Interviewer: The target is a resolvase from Bacillota, possibly a single domain of it: MTKYGYARVSTASQSTKEQIQQLLENGVEKNIFSEKFTGTKRDRPKFNQLLDCLKPGDEIVVTELDRFARNTREALEIIEPLLDDNVTIKVLNLGTIENTSGE

The starting antibody Fv, numbered sequentially along each chain, is: VH: EVKLVESGGGLVKPGGSLKLSCAASGFEFEYFRMSWVRQTADKRLEWVASIYASGITFYSGSVKGRFTISRDIARNILYLQMSSLRSEDTAMYYCARSKIAFYPLQYWGQGTLVTVSA VL: DVVVTQTPLSLPVSLGDQASISCRSSQSVVDSDGNTYLEWYLQKPGQSPKLLIYKGSKLASGVPDRFSGSGSGTDFTLKISRVEAEDLGVYYCFQSFTYPLTFGGGTKLEIK

The two are predicted to dock like this:
Amino acid sequence: MTKYGYARVSTASQSTKEQIQQLLENGVEKNIFSEKFTGTKRDRPKFNQLLDCLKPGDEIVVTELDRFARNTREALEIIEPLLDDNVTIKVLNLGTIENTSGE
Amino acid sequence: EVKLVESGGGLVKPGGSLKLSCAASGFEFEYFRMSWVRQTADKRLEWVASIYASGITFYSGSVKGRFTISRDIARNILYLQMSSLRSEDTAMYYCARSKIAFYPLQYWGQGTLVTVSA
Amino acid sequence: DVVVTQTPLSLPVSLGDQASISCRSSQSVVDSDGNTYLEWYLQKPGQSPKLLIYKGSKLASGVPDRFSGSGSGTDFTLKISRVEAEDLGVYYCFQSFTYPLTFGGGTKLEIK
Repeated sequence: MTKYGYARVSTASQSTKEQIQQLLENGVEKNIFSEKFTGTKRDRPKFNQLLDCLKPGDEIVVTELDRFARNTREALEIIEPLLDDNVTIKVLNLGTIENTSGE
Repeated sequence: EVKLVESGGGLVKPGGSLKLSCAASGFEFEYFRMSWVRQTADKRLEWVASIYASGITFYSGSVKGRFTISRDIARNILYLQMSSLRSEDTAMYYCARSKIAFYPLQYWGQGTLVTVSA
Repeated sequence: DVVVTQTPLSLPVSLGDQASISCRSSQSVVDSDGNTYLEWYLQKPGQSPKLLIYKGSKLASGVPDRFSGSGSGTDFTLKISRVEAEDLGVYYCFQSFTYPLTFGGGTKLEIK
């Protein structure tokens, strides 16, 4: 199965390099999708491109949950459908989120 | 609960145009693959077109160049713009939503009938 | 294009019988990771199609366990262990492996 990395970059280039380095250290050498998120727009073209590539059993790796969503409600709206499709979500500072009940 | 409601079907002459709509609720279809599937009077099902989260589209050979699938993400509406209609396009048109990471057509609307007749 | 062939076209049964429907694709619908892109739908009279089985064998939410799917590669089977009146309608198999996506021709399950 394929590991995909997602990085949401700020205006600071050091934060971008740190996220990418953490993804590399956790075995995501290819398939890193990154985009700039200013907090005023919800358009995430790279995230949507990542979603196009997903298959059951794939993994999405992010450094922190807030790279995935801005708040808990938004996180659940994205995470719950992914878990229903047997996509694993690894949040490097928290751990792995996955569907533990059978299909 | 997920709900899909098609509209815009009707009677149209060959060569005409028609735009179908599918109103979606209970989910954010920006993240889901959406499709149009049609059913002819003989009960055969034919996949027509799909649109992905990224906006990339695919079309069956029978409609490519004549039909355009699109969406209004802010309103949760899927569209099918049909032009150069032929009698063979007569069918019940269904809107359907797939899962995110796997492609079964999990939810279907009620359909809207398109009749192409002289 | 992947051709999907269903047999039989019509399947008369008595209530309580076991029913079996075959689906054959002209090429494998299994990817290199072992994911199966073969689904089954039921369309009851007057209704839109509904997903029954995906990944060749996984039951969709709310589908009774008297339904089962099996097979691999190019040959797939849908079975109903004890047919009930609510199971009557037309069954379609569908490959979602490659474009154009294609349906089988349908199998009408009806009472003798």

Designer: All the structures and binding effects here are computed, not measured.

Interviewer: VH E28, in CDR-H1, has no steady contact with the target. If the starting design acquires E28I, which way would binding move?

Designer: Upward, the prediction says. I28 rests against target E77, and VH I100 gains contact with target L51. Isoleucine probably helps by offering a nonpolar surface while removing a negative charge near an acidic residue. This mutant becomes the parent.

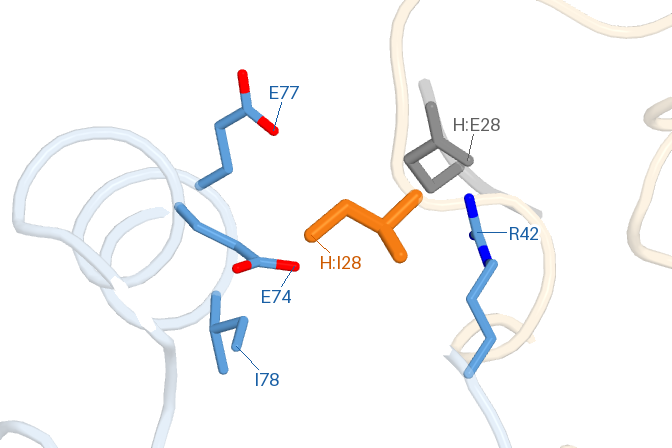
VH E28I near target E77 and I78, with the old side chain gray, the new one orange and target residues blue. The close-ups each come from a single predicted structure, whose polar contacts are dashed; the text goes by what most predictions agree on, which may be fewer bonds.

Interviewer: VH F102, in CDR-H3, lies against target P56. Does F102S make the binder stickier?

Designer: Yes, it is predicted to be stickier. Serine still touches P56 and adds backbone and side-chain hydrogen bonds to target D85. VH I100 loses its backbone bond to D85, VH K99 moves its salt bridge from D85 to target D84, and VH Q106 hydrogen-bonds to D84. A small hydroxyl seems to suit this acidic helix better than a ring. The parent now carries E28I+F102S.

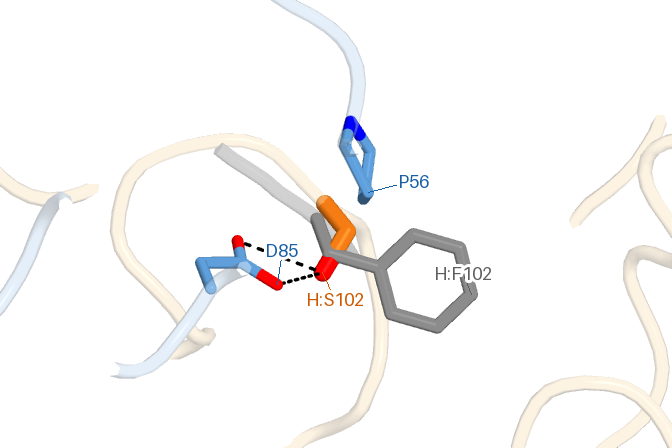
VH F102S with target P56 and D85.

Interviewer: VH I28 leans on target E77. Predict how the reversion I28E shifts affinity.

Designer: Downward; computed affinity drops. Glutamate reaches E77 but brings like charges together, which likely costs binding. The contacts from VH I100 to target L51 and VH Q106 to target D84 also disappear. I28 stays.

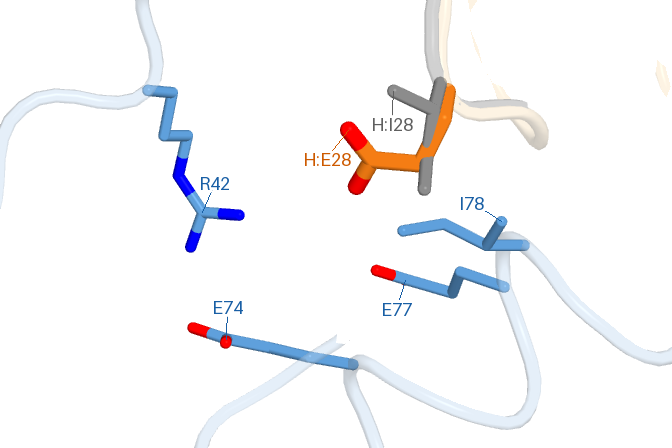
VH I28E with target R42, E74, E77 and I78.

Interviewer: VH R33, in CDR-H1, hydrogen-bonds to the backbone of target D52 and L54. If R33Q were the only difference from the parent, would binding remain the same?

Designer: No, it is predicted to fall sharply. Glutamine makes no lasting contact, and VH E30 and S54 stop packing against target N48. Arginine's long, positive side chain suits backbone carbonyls at the end of a helix, and glutamine probably lacks the reach and charge to replace it. The parent keeps R33.

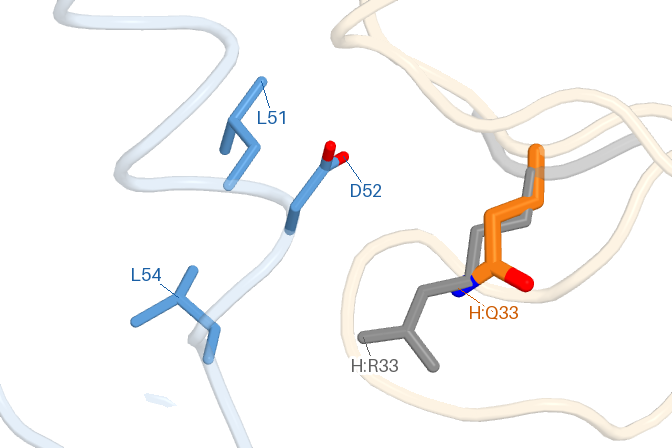
VH R33Q with target L51, D52 and L54.

Interviewer: VH S102 touches target P56 and hydrogen-bonds to D85. Where would S102G take binding?

Designer: Downward, most likely. Modelled glycine only grazes target L54. The bonds from position 102 to D85 vanish, and VH K99 and Q106 let go of target D84, although K99 and VH I100 regain their earlier bonds to D85. That suggests serine contributes through its hydroxyl as well as its small size, so it stays.

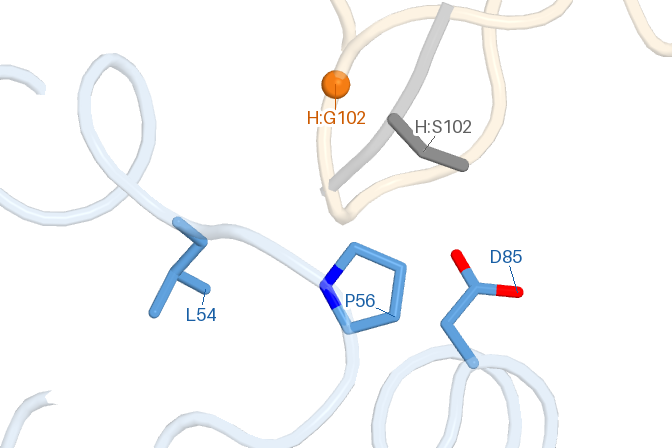
VH S102G with target L54, P56 and D85.

Interviewer: Back at VH I28, which sits against target E77, does I28D make the binder stickier?

Designer: No, the prediction is less sticky. Aspartate places its charge near E77 without packing against it, and the same VH I100 and Q106 contacts go as with glutamate. Both acids trail isoleucine, consistent with charge repulsion. The parent is unchanged.

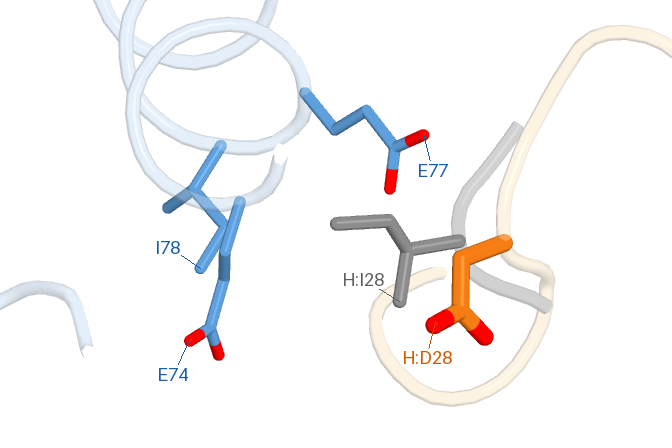
VH I28D with target E74, E77 and I78.

Interviewer: VH Y31, in CDR-H1, nestles against target F47, L51 and I78. How do you expect Y31F to shift affinity?

Designer: In neither direction; predicted affinity is about the same. Phenylalanine keeps those contacts and adds target R44, while VH E30 and S54 lose their packing against target N48. The ring apparently does the work on this hydrophobic patch, with the hydroxyl dispensable. Y31 is retained.

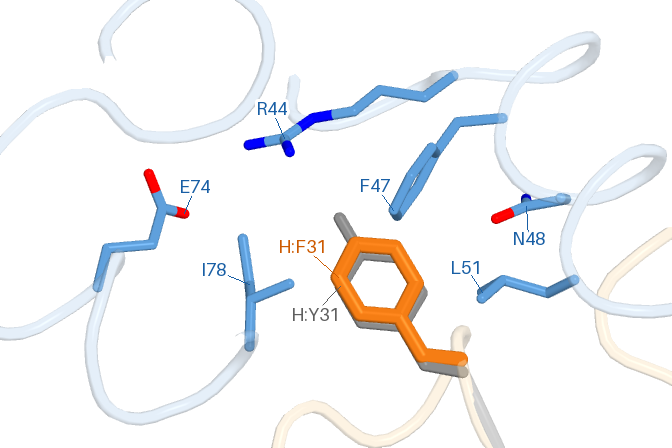
VH Y31F with target R44, F47, L51 and I78.

Interviewer: Take VH R33 again, with its bonds to the backbone of target D52 and L54. With R33N alone, would binding remain the same?

Designer: No, the model shows a large decrease. Asparagine hardly reaches D52, and VH E30 and S54 again slip off target N48. Neither shorter, neutral amide substitutes for arginine, though these mutants cannot separate length from charge. R33 stays.

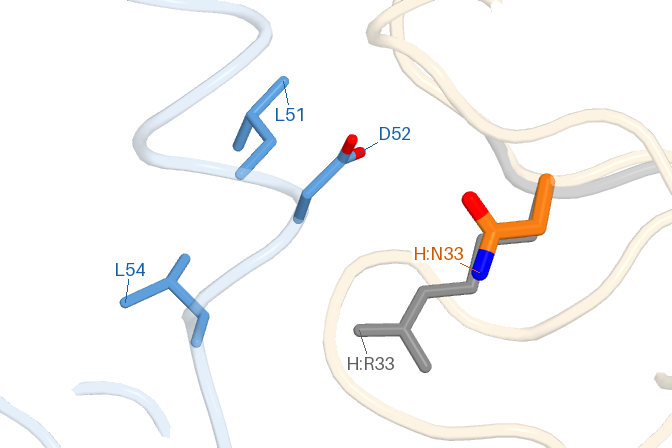
VH R33N with target L51, D52 and L54.

Interviewer: VH A101, in CDR-H3, fits against target L54 and D85, and its backbone hydrogen-bonds to D85. Suppose the parent acquires A101E. Which way would binding move?

Designer: Steeply downward, by prediction. The mutant has no reliably modelled binding arrangement, so I cannot describe new contacts. A larger, negative side chain plausibly crowds this snug spot and repels D85. Alanine is kept.

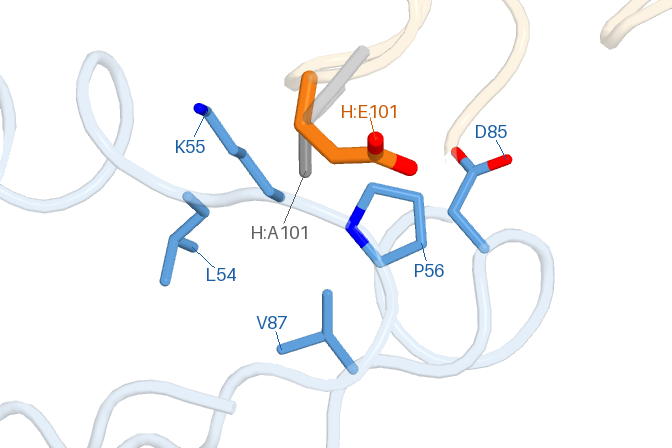
VH A101E with target L54, K55, P56 and D85.

Interviewer: VH Y52, in CDR-H2, rests on target D52. Does Y52M make the binder stickier?

Designer: Yes, much stickier in the prediction. Methionine touches the same residue, and the changes appear elsewhere. VH K99 hydrogen-bonds to the backbone of target D84, and VL N35 to that of target P56, while VL D33 comes near the like charge of target D58. A flexible side chain may let the Fv settle more closely, but the local contacts don't explain so large a gain. The parent becomes E28I+F102S+Y52M.

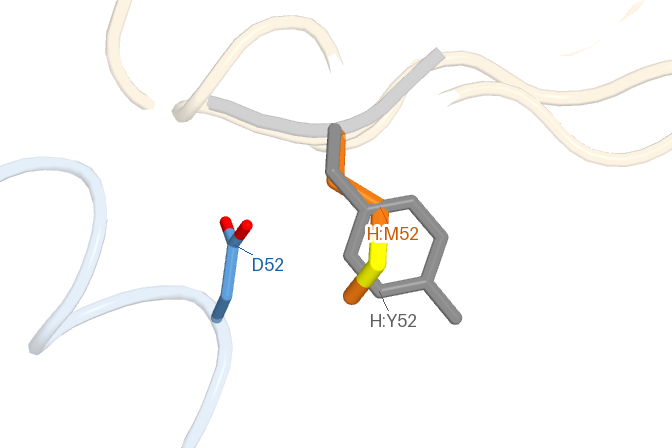
VH Y52M with target D52.

Interviewer: VH A53, in CDR-H2, sits against target N48 and L51, with backbone hydrogen bonds to N48 and D52. Predict the effect of A53T on affinity.

Designer: Affinity is expected to drop. Threonine keeps the packing and adds a side-chain hydrogen bond to D52, while VH E30 trades its hydrogen bond to target N48 for a salt bridge with target R42. The branched side chain may be too bulky this close to the helix, and new polar contacts need not add up to a gain. A53 stays.

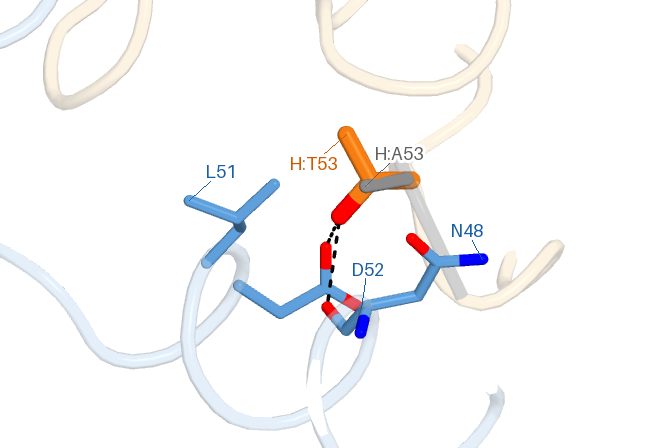
VH A53T with target N48, L51 and D52.

Interviewer: VH K99, in CDR-H3, forms a salt bridge with target D84, bonds to its backbone and touches D85. If K99R were the only change, would binding hold steady?

Designer: No, computed binding decreases. Arginine keeps the backbone bond and the D85 contact but loses the salt bridge. VH Q106 also loses its bond to D84, and VH S102 its backbone bond to D85. The charge is the same, so the broader tip probably fits this network poorly. The parent keeps lysine.

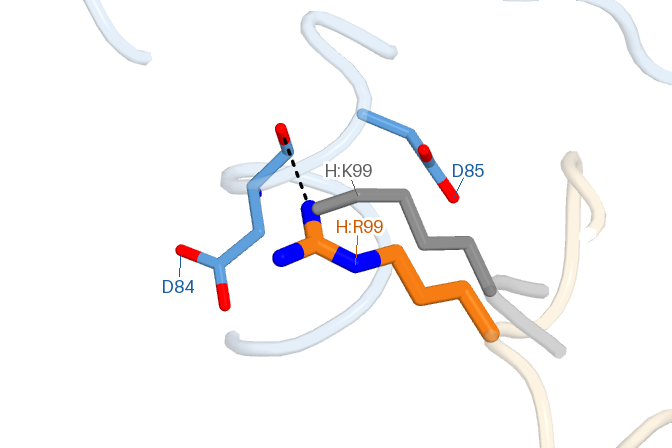
VH K99R with target D84 and D85.

Interviewer: VL L59, in CDR-L2, makes no consistent contact with the target. Which way would L59R move binding?

Designer: Probably nowhere; the prediction stays flat. Arginine finds no steady partner either, presumably because the position is too far from the target. The mutation is not carried forward.

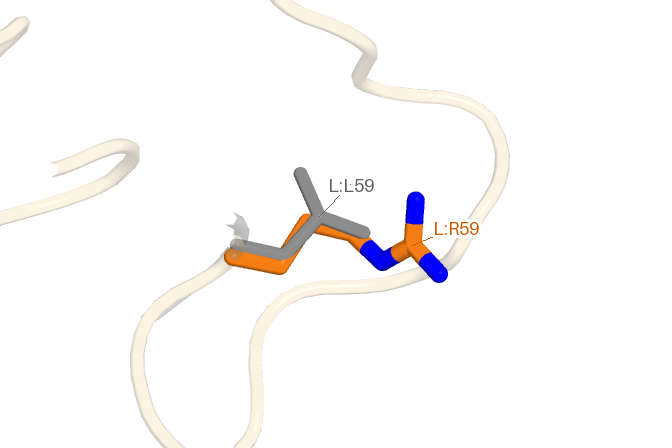
VL L59R, with no target residue close enough to be drawn.

Interviewer: VL N35, in CDR-L1, hydrogen-bonds to the backbone of target P56. Does N35V make the binder stickier?

Designer: No, it is predicted to be about equally sticky. Valine loses the bond and only brushes P56, but VL D33 is no longer close to target D58. Either the bond is worth little or the eased repulsion offsets its loss. N35 remains.

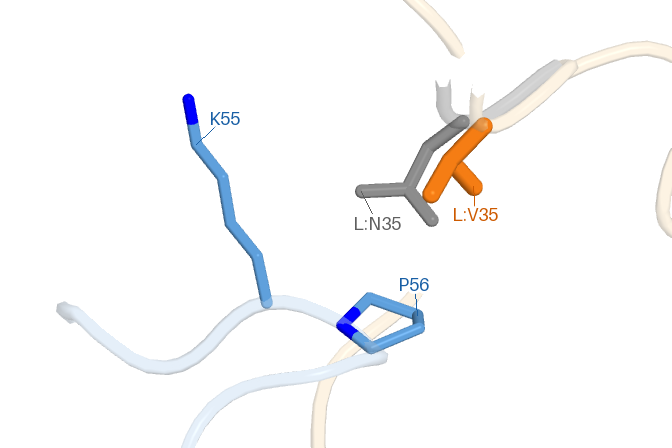
VL N35V with target K55 and P56.

Interviewer: VL Y37, also in CDR-L1, skims target K55 and P56. In which direction would Y37K shift affinity?

Designer: Neither; modelled affinity is essentially unchanged. Lysine makes only glancing contact with P56, so this position seems to contribute little with either side chain. The parent stands.

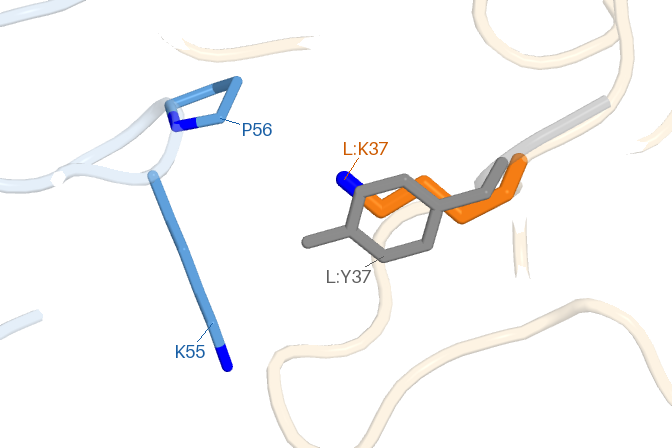
VL Y37K with target K55 and P56.

Interviewer: Which design comes out best overall?

Designer: The one with VH E28I+F102S+Y52M. It is predicted to bind far better than the start, with moderate confidence in the modelled interface. Its sequence is: VH: EVKLVESGGGLVKPGGSLKLSCAASGFIFEYFRMSWVRQTADKRLEWVASIMASGITFYSGSVKGRFTISRDIARNILYLQMSSLRSEDTAMYYCARSKIASYPLQYWGQGTLVTVSA VL: DVVVTQTPLSLPVSLGDQASISCRSSQSVVDSDGNTYLEWYLQKPGQSPKLLIYKGSKLASGVPDRFSGSGSGTDFTLKISRVEAEDLGVYYCFQSFTYPLTFGGGTKLEIK

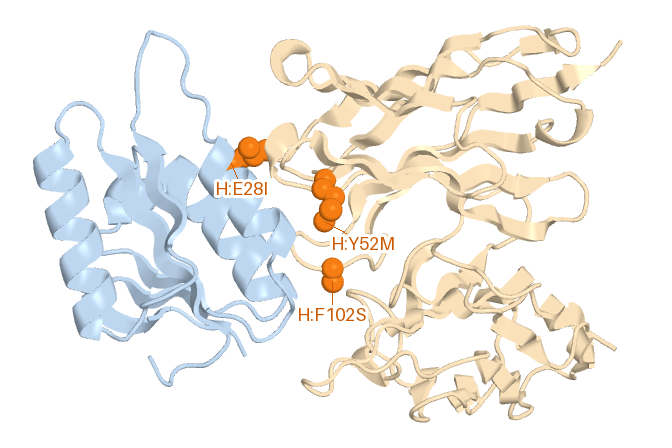
The final complex, with the target pale blue, the binder pale orange and the side chains that differ from the start as orange spheres.

Interviewer: What does this target want from a binder?

Designer: The predictions favor an interface carried mainly by VH. Hydrophobic side chains cover the helical patch, with an aromatic ring at VH 31 against target F47, L51 and I78, and VH F32 and I100 around target P81, though those last two are never varied. VH 28 prefers isoleucine to an acid beside target E77, and VH 52 prefers methionine to tyrosine at target D52.

The favored polar anchors are arginine at VH 33, reaching the backbone around target L54, and lysine at VH 99 with serine at VH 102, engaging target D84 and D85. Alanine suits VH 53 and 101, where the binder's backbone bonds directly to the target.

The predictions argue against negative charge near target E77 or D85, extra bulk at those alanines, shorter neutral replacements for VH R33, glycine at VH 102 and arginine at VH 99. The mutations tried at VL 35, 37 and 59 make little predicted difference.